Client: The target is a helix-turn-helix protein from Micrococcales, possibly just one domain of it.

Target sequence: MARSRVSDADREFGQHLGEYLRDVRTSAKLSAQQVAEASSLSIDTVRSIETGRIKAPSFFTVAHIASALGLGLDQIRDAIEVRQAGRRS

Starting nanobody: QVQLQESGGGLVQAGGSLRLSCAVSGSIYSIINMGWYRQAPGKQREFVASIASGGLTNYRDSVKGRFTISRDNAKNTVYLQMNSLKPEDTAVYYCNADVFLPRGPAPIYDYWGQGTQVTVSS

Predicted complex (target, then binder):
């Protein structure tokens, strides 16, 4: 990713994405290392997505993590929408 | 209503085998994880094995190579094949599942079965 500017809305979306992925991973009793290996990513990448340091991860990165966790992409979008709605109310 | 039903426990001699099953009934959106825990009298419940929706597994070190967890997604059922059983494996085995309910993919709910006794005699 070049030096593109991330909006506040995109930053919030990335944060909710990371929190959701971490919640699912920990509920699945999986370590970040296990997910990294199953996703063909570094452990630092997985951790950076979960914490929100990577605010706009690529579609392929998210898809690989989702596959390792057994998640559908539409499921992830719906969950993030719920988190954003709860945050505004 | 979501319920977990264990079966397959019993009495077996050391070195023997048992296969535990746990079926999830009730309306769910999806299963995140299923697994087995065990508790011997006077001890804390301890993790035995788990299998995530994506297929990744984890085992307690003391059961690796002897126990195998697997699942049948069509039946929402998890199995624990227990081979080379030892007296120290004697415990009540509890099935656990983390799920999403029909409302959608959040929040996560945690359910437990009633337990099934496994007794390994020497």
């Amino acid at each position: 990713m070049a030096r593109s500017r991330v909006s506040d809305a995109d930053r919030e979306f990335g944060q909710h994405l990371g929190e959701y992925l971490r919640d699912v991973r920990t509920s699945a009793k999986l370590s970040a290392q296990q997910v990294a290996e199953a996703s063909s990513l570094s452990i630092d990448t997985v951790r950076s997505i979960e914490t929100g340091r990577i605010k706009a991860p690529s579609f392929f990165t998210v898809a690989h993590i989702a596959s390792a966790l057994g998640l559908g992409l539409d499921q992830i979008r719906d969950a993030i929408e719920v988190r954003q709605a709860g945050r505004r109310s | 209503q979501v319920q977990l039903q264990e079966s397959g426990g019993g009495l077996v001699q050391a070195g023997g085998s048992l296969r535990l099953s746990c079926a999830v009934s009730g309306s769910i959106y999806s299963i995140i994880n299923m697994g087995w825990y065990r508790q011997a009298p006077g001890k804390q419940r301890e993790f035995v094995a788990s299998i995530a929706s994506g297929g990744l597994t984890n085992y307690r070190d003391s059961v690796k190579g002897r126990f195998t967890i697997s699942r049948d997604n069509a039946k929402n059922t998890v199995y624990l094949q227990m081979n080379s059983l030892k007296p120290e494996d004697t415990a009540v085995y509890y099935c656990n599942a983390d799920v999403f309910l029909p409302r959608g993919p959040a929040p996560i709910y945690d359910y437990w079965g009633q337990g099934t006794q496994v007794t390994v005699s020497s």

Where does the nanobody sit?

Consultant: On a mostly helical surface. Numbering each chain sequentially, binder CDR1 meets target S27, A28 and Q75, while CDR2 covers K29, L30, Q34 and A38. CDR3 lies along Y20 to S27 and Q75 to A79, and its D98 forms a salt bridge with target K29. All structures and binding outcomes here are computed predictions, not measurements.

Client: What does S30R do in the binder's CDR1?

Consultant: It underperforms the starting design in silico. Serine only grazes target Q75, whereas arginine lies against it and hydrogen bonds to both Q75 and the G70 backbone. Binder P105 loses its contact with Q75, however, which may offset those gains.

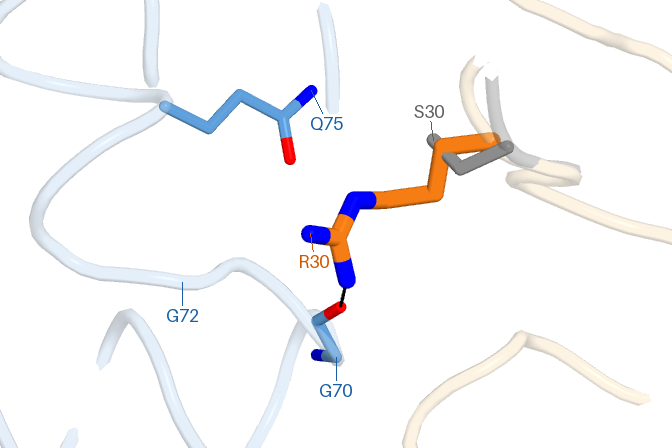
S30R near target G70, G72 and Q75, with the old side chain gray, the new one orange and target residues blue. Here and below, any dashes link polar atoms that lie close in one sampled model; the text counts only contacts that most of the models share.

Client: And A52S, in CDR2?

Consultant: This variant underperforms in silico. Alanine rests against target L30, while the serine variant cannot be placed reliably. A hydroxyl may be a poor partner for that greasy leucine.

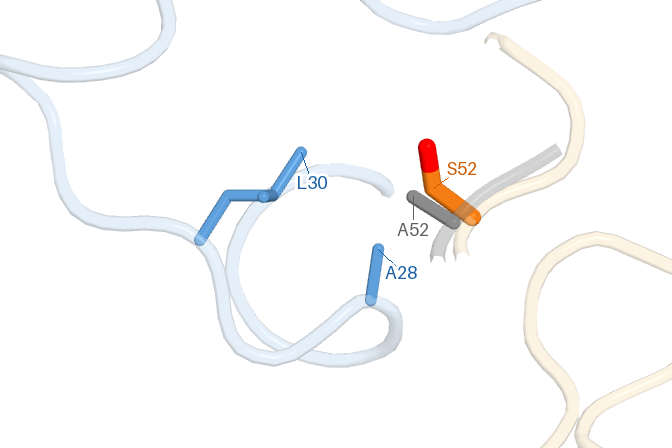
A52S beside target A28 and L30.

Client: What about Y29L in CDR1?

Consultant: In silico, it underperforms the start. Tyrosine leans on target Q75; with leucine, which lacks both ring and hydroxyl, the binder's position becomes uncertain.

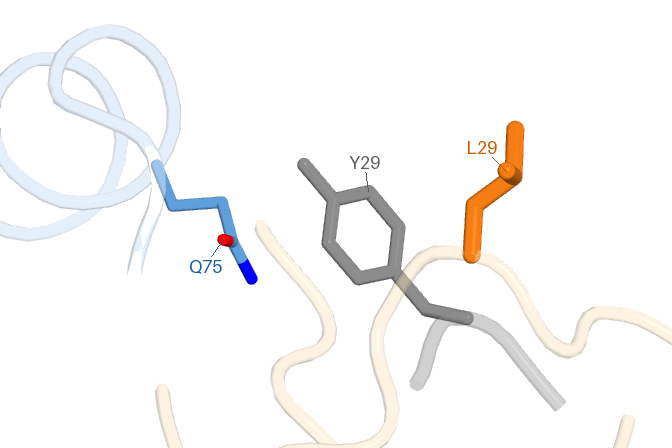
Y29L with target Q75.

Client: How does N96Y fare in CDR3?

Consultant: It underperforms in silico. Either side chain merely brushes target K29, and binder D98 trades close contact with target S27 for a hydrogen bond to it. That exchange offers no clear explanation.

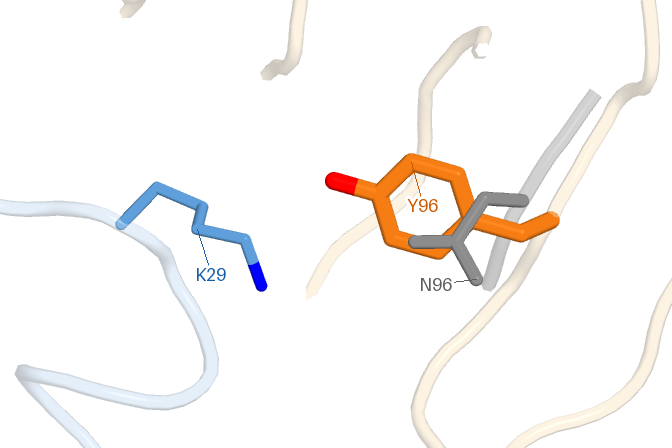
N96Y near target K29.

Client: And A52Y?

Consultant: It underperforms by a wide margin in silico. No dependable arrangement emerges, perhaps because the ring cannot fit where alanine's methyl meets target L30.

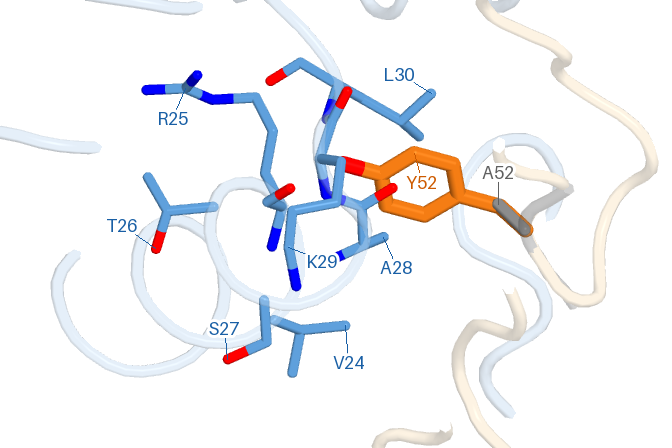
A52Y laid onto the earlier design's pose, with target V24 through L30.

Client: What happens with D110E in CDR3?

Consultant: It outperforms the start in silico and becomes the running best. Glutamate keeps the negative charge and adds a methylene, but neither residue touches the target consistently, so contacts do not explain the gain.

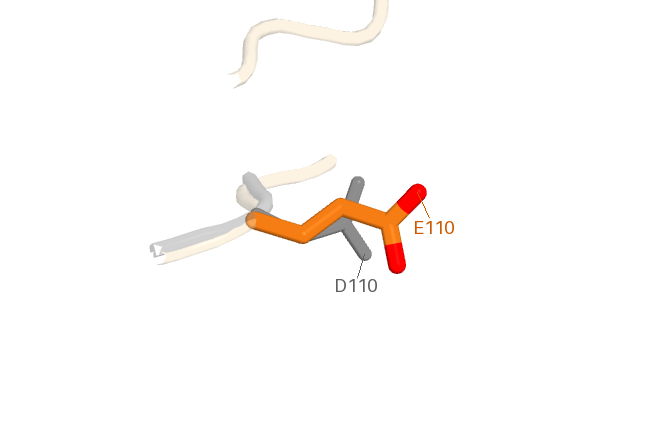
D110E, with no target residue close enough to draw.

Client: With D110E carried forward, what about Y29F?

Consultant: The variant heavily underperforms the running best in silico. Removing just the hydroxyl from the tyrosine beside target Q75 leaves no trustworthy model of the complex. A ring alone seems insufficient, although the tyrosine shows no hydrogen bond to the target.

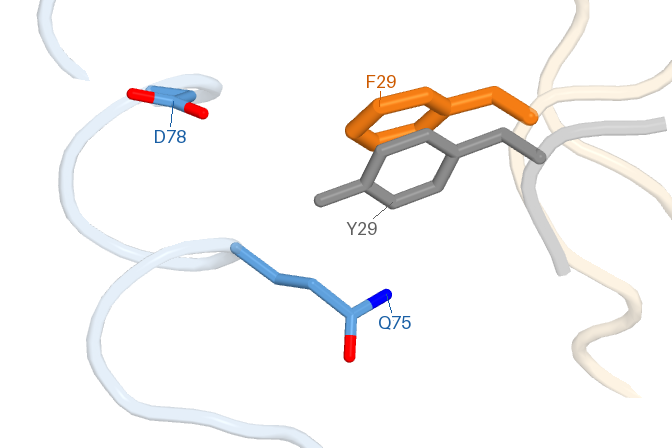
Y29F near target Q75 and D78.

Client: And P107E in CDR3?

Consultant: It outperforms the running best in silico and takes its place. Neither proline nor glutamate keeps hold of the target. Next door, though, binder A106 now nestles against target A79 and V82 and hydrogen bonds through its backbone to R83, while binder P105 leaves D78. Removing proline's constraint may let the loop settle along that helix.

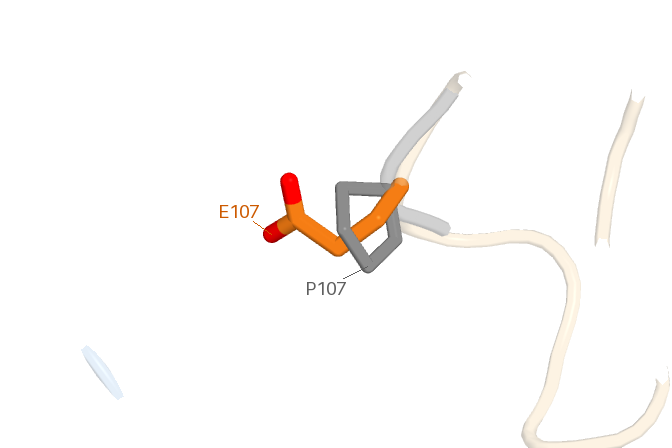
P107E, with no target residue within drawing range.

Client: On top of D110E and P107E, what does G104A do?

Consultant: It ties with the running best in silico and is not kept. This CDR3 position has no lasting target contact either way. Binder P105 swaps its snug fit against target Q75 for a backbone hydrogen bond and regains D78, while binder A106 leans on R83, apparently without net benefit.

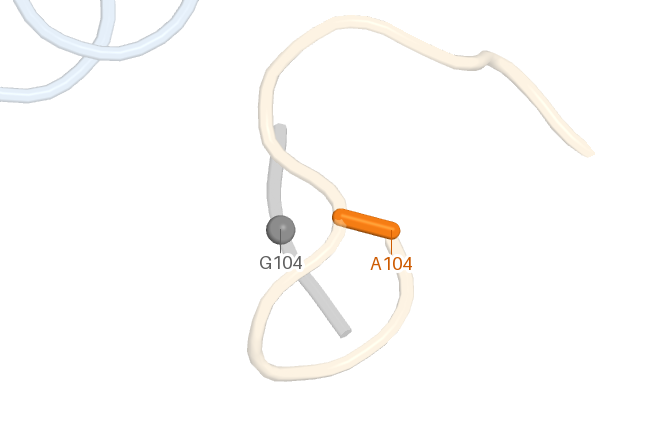
G104A, with no target residue near enough to show.

Client: What about A52W?

Consultant: In silico, it underperforms severely. Tryptophan yields no reliable placement, probably because its indole needs far more room than alanine beside target L30.

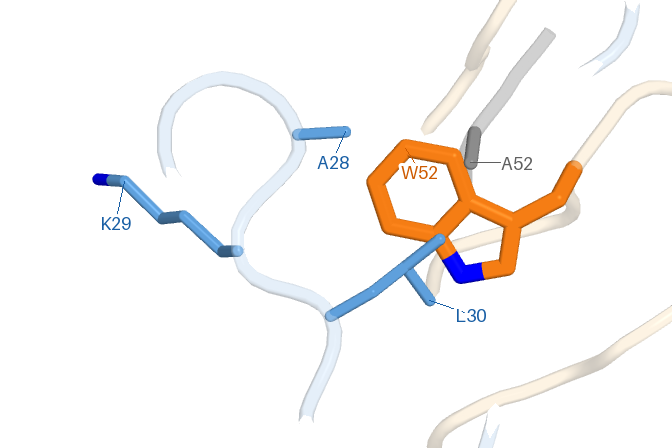
A52W with target A28, K29 and L30.

Client: And S30R on the current running best?

Consultant: Here it greatly underperforms in silico. Replacing serine's glancing touch, arginine again hydrogen bonds to target Q75 and the G70 backbone, but now binder Y29 loses Q75. In both backgrounds, arginine seems to engage that glutamine at another binder residue's expense.

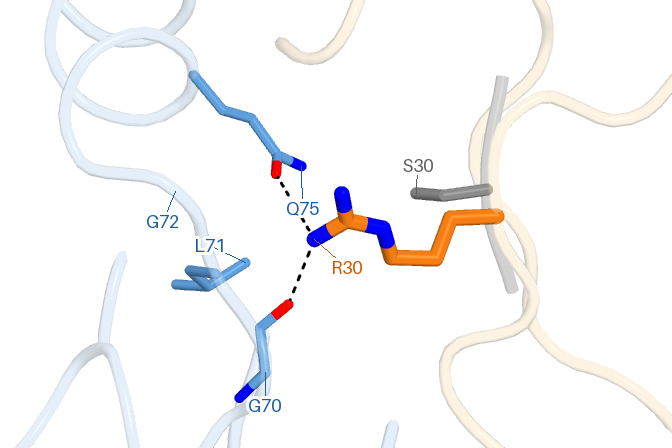
S30R with target G70, L71, G72 and Q75.

Client: How about G54A in CDR2?

Consultant: The running best stays, as this underperforms in silico. Glycine skims target S67 through G70; alanine loses the light touch on L69, whose backbone gains a hydrogen bond from binder S53. The loop may prefer glycine's flexibility or small size.

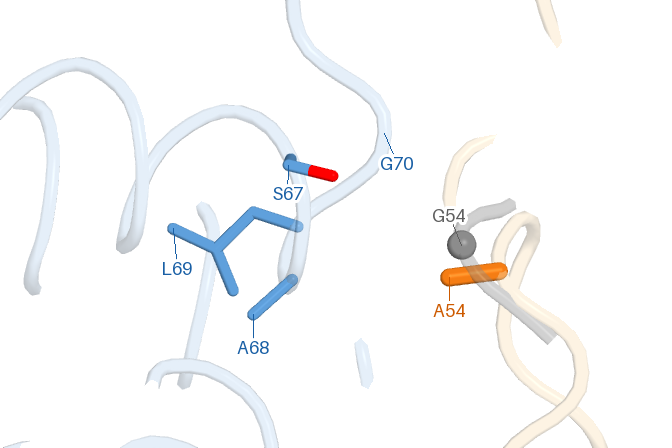
G54A alongside target S67, A68, L69 and G70.

Client: And Y29S?

Consultant: It underperforms markedly in silico. Serine offers a hydroxyl but no stable target contact, presumably being too short to reach target Q75 as tyrosine does.

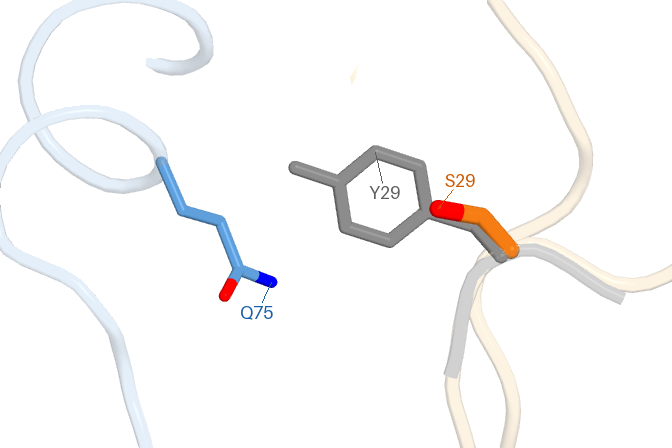
Y29S with target Q75.

Client: What does A52L do?

Consultant: Leucine underperforms alanine by a long way in silico. It still meets target L30, but binder I32 and D98 lose close contact with target S27, and binder N58 loses its hydrogen bond to the K29 backbone. The extra bulk plausibly pushes neighboring contacts apart.

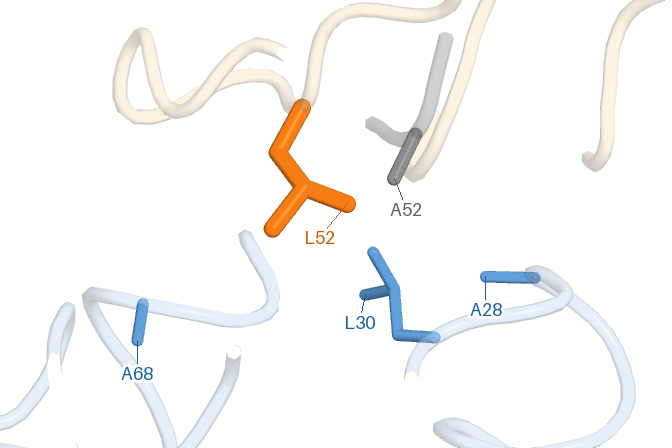
A52L among target A28, L30 and A68.

Client: What about Y29K?

Consultant: This variant strongly underperforms in silico. Lysine gives up target Q75 and only brushes D78, forming no salt bridge. Binder S53 gains a hydrogen bond to the target L69 backbone, but binder P105 loses Q75, A79 and its backbone hydrogen bond to Y20. The disturbance thus extends into CDR3.

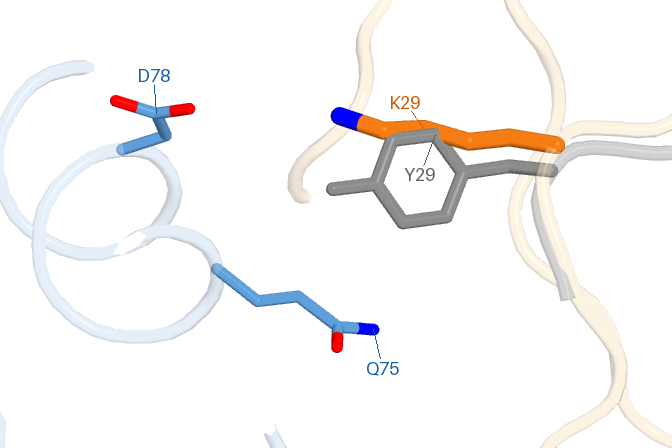
Y29K near target Q75 and D78.

Client: And Y29H?

Consultant: Histidine underperforms tyrosine in silico. Its smaller polar ring makes only faint contact with target Q75, though binder S53 again bonds to the L69 backbone. Taken together, the substitutions suggest that tyrosine's full-sized ring and hydroxyl both matter.

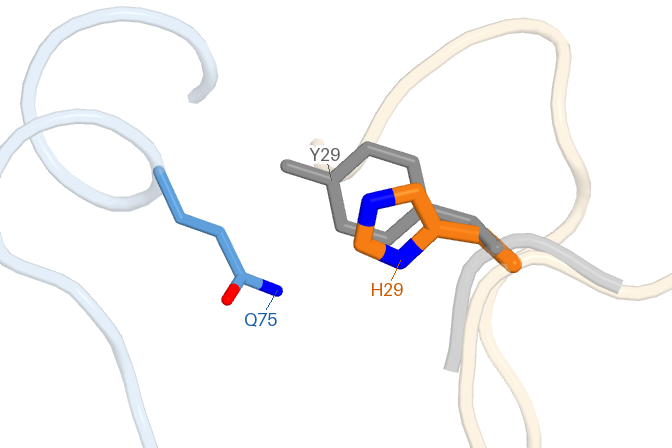
Y29H beside target Q75.

Client: How does A106L fare in CDR3?

Consultant: It underperforms the running best in silico. Alanine fits against target A79 and V82, with a backbone hydrogen bond to R83; leucine keeps only a slight touch on A79. Binder P105 also loses its bond to target Y20, and binder I108 loses V24. A larger side chain probably lifts the loop away.

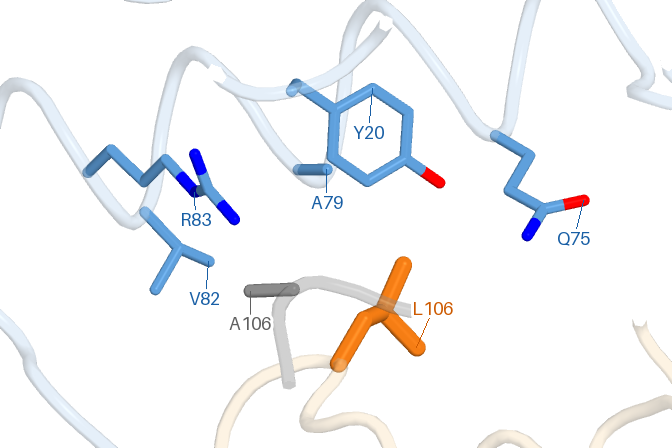
A106L with target Y20, Q75, A79, V82 and R83.

Client: Which design is best overall?

Consultant: The one carrying D110E and P107E. It far outperforms the start in silico, with a moderately confident predicted interface.

Final sequence: QVQLQESGGGLVQAGGSLRLSCAVSGSIYSIINMGWYRQAPGKQREFVASIASGGLTNYRDSVKGRFTISRDNAKNTVYLQMNSLKPEDTAVYYCNADVFLPRGPAEIYEYWGQGTQVTVSS

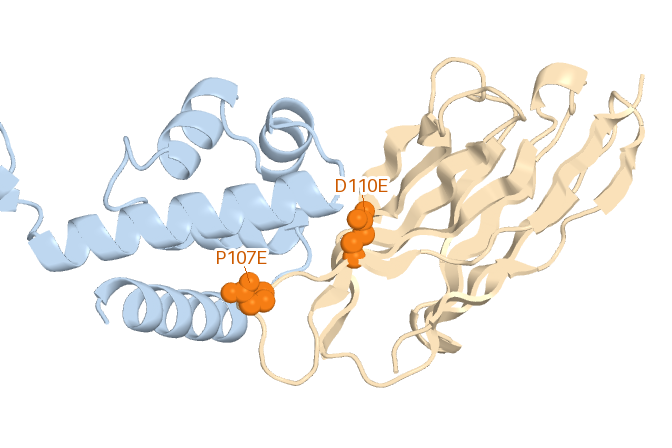
The whole final complex, with the target pale blue, the binder pale orange and the side chains that differ from the start as orange spheres.

Client: So what does this target want from a binder?

Consultant: The predictions favor tyrosine at binder 29 against target Q75, and small residues where the fit looks close: A52 against target L30, A106 against A79 and V82, and G54 near S67 through G70. They also favor glutamate at binder 107 and 110, although neither steadily touches the target.

Other modelled contacts are not probed by mutation. On the nonpolar side, binder I32 meets target S27 and A28, L56 meets L30 and A38, F100 meets Y20 and L71, P105 meets Y20, Q75 and A79, and I108 meets D23, V24 and S27. On the polar side, binder D98 pairs with target K29 and S27, N58 bonds to Q34 and the K29 backbone, and the T57 backbone bonds to Q34.

The predictions argue against replacing binder Y29, adding bulk or a hydroxyl at 52, enlarging 54 or 106, and placing arginine at 30 or tyrosine at 96. New hydrogen bonds alone do not ensure better predicted binding, especially when established contacts disappear.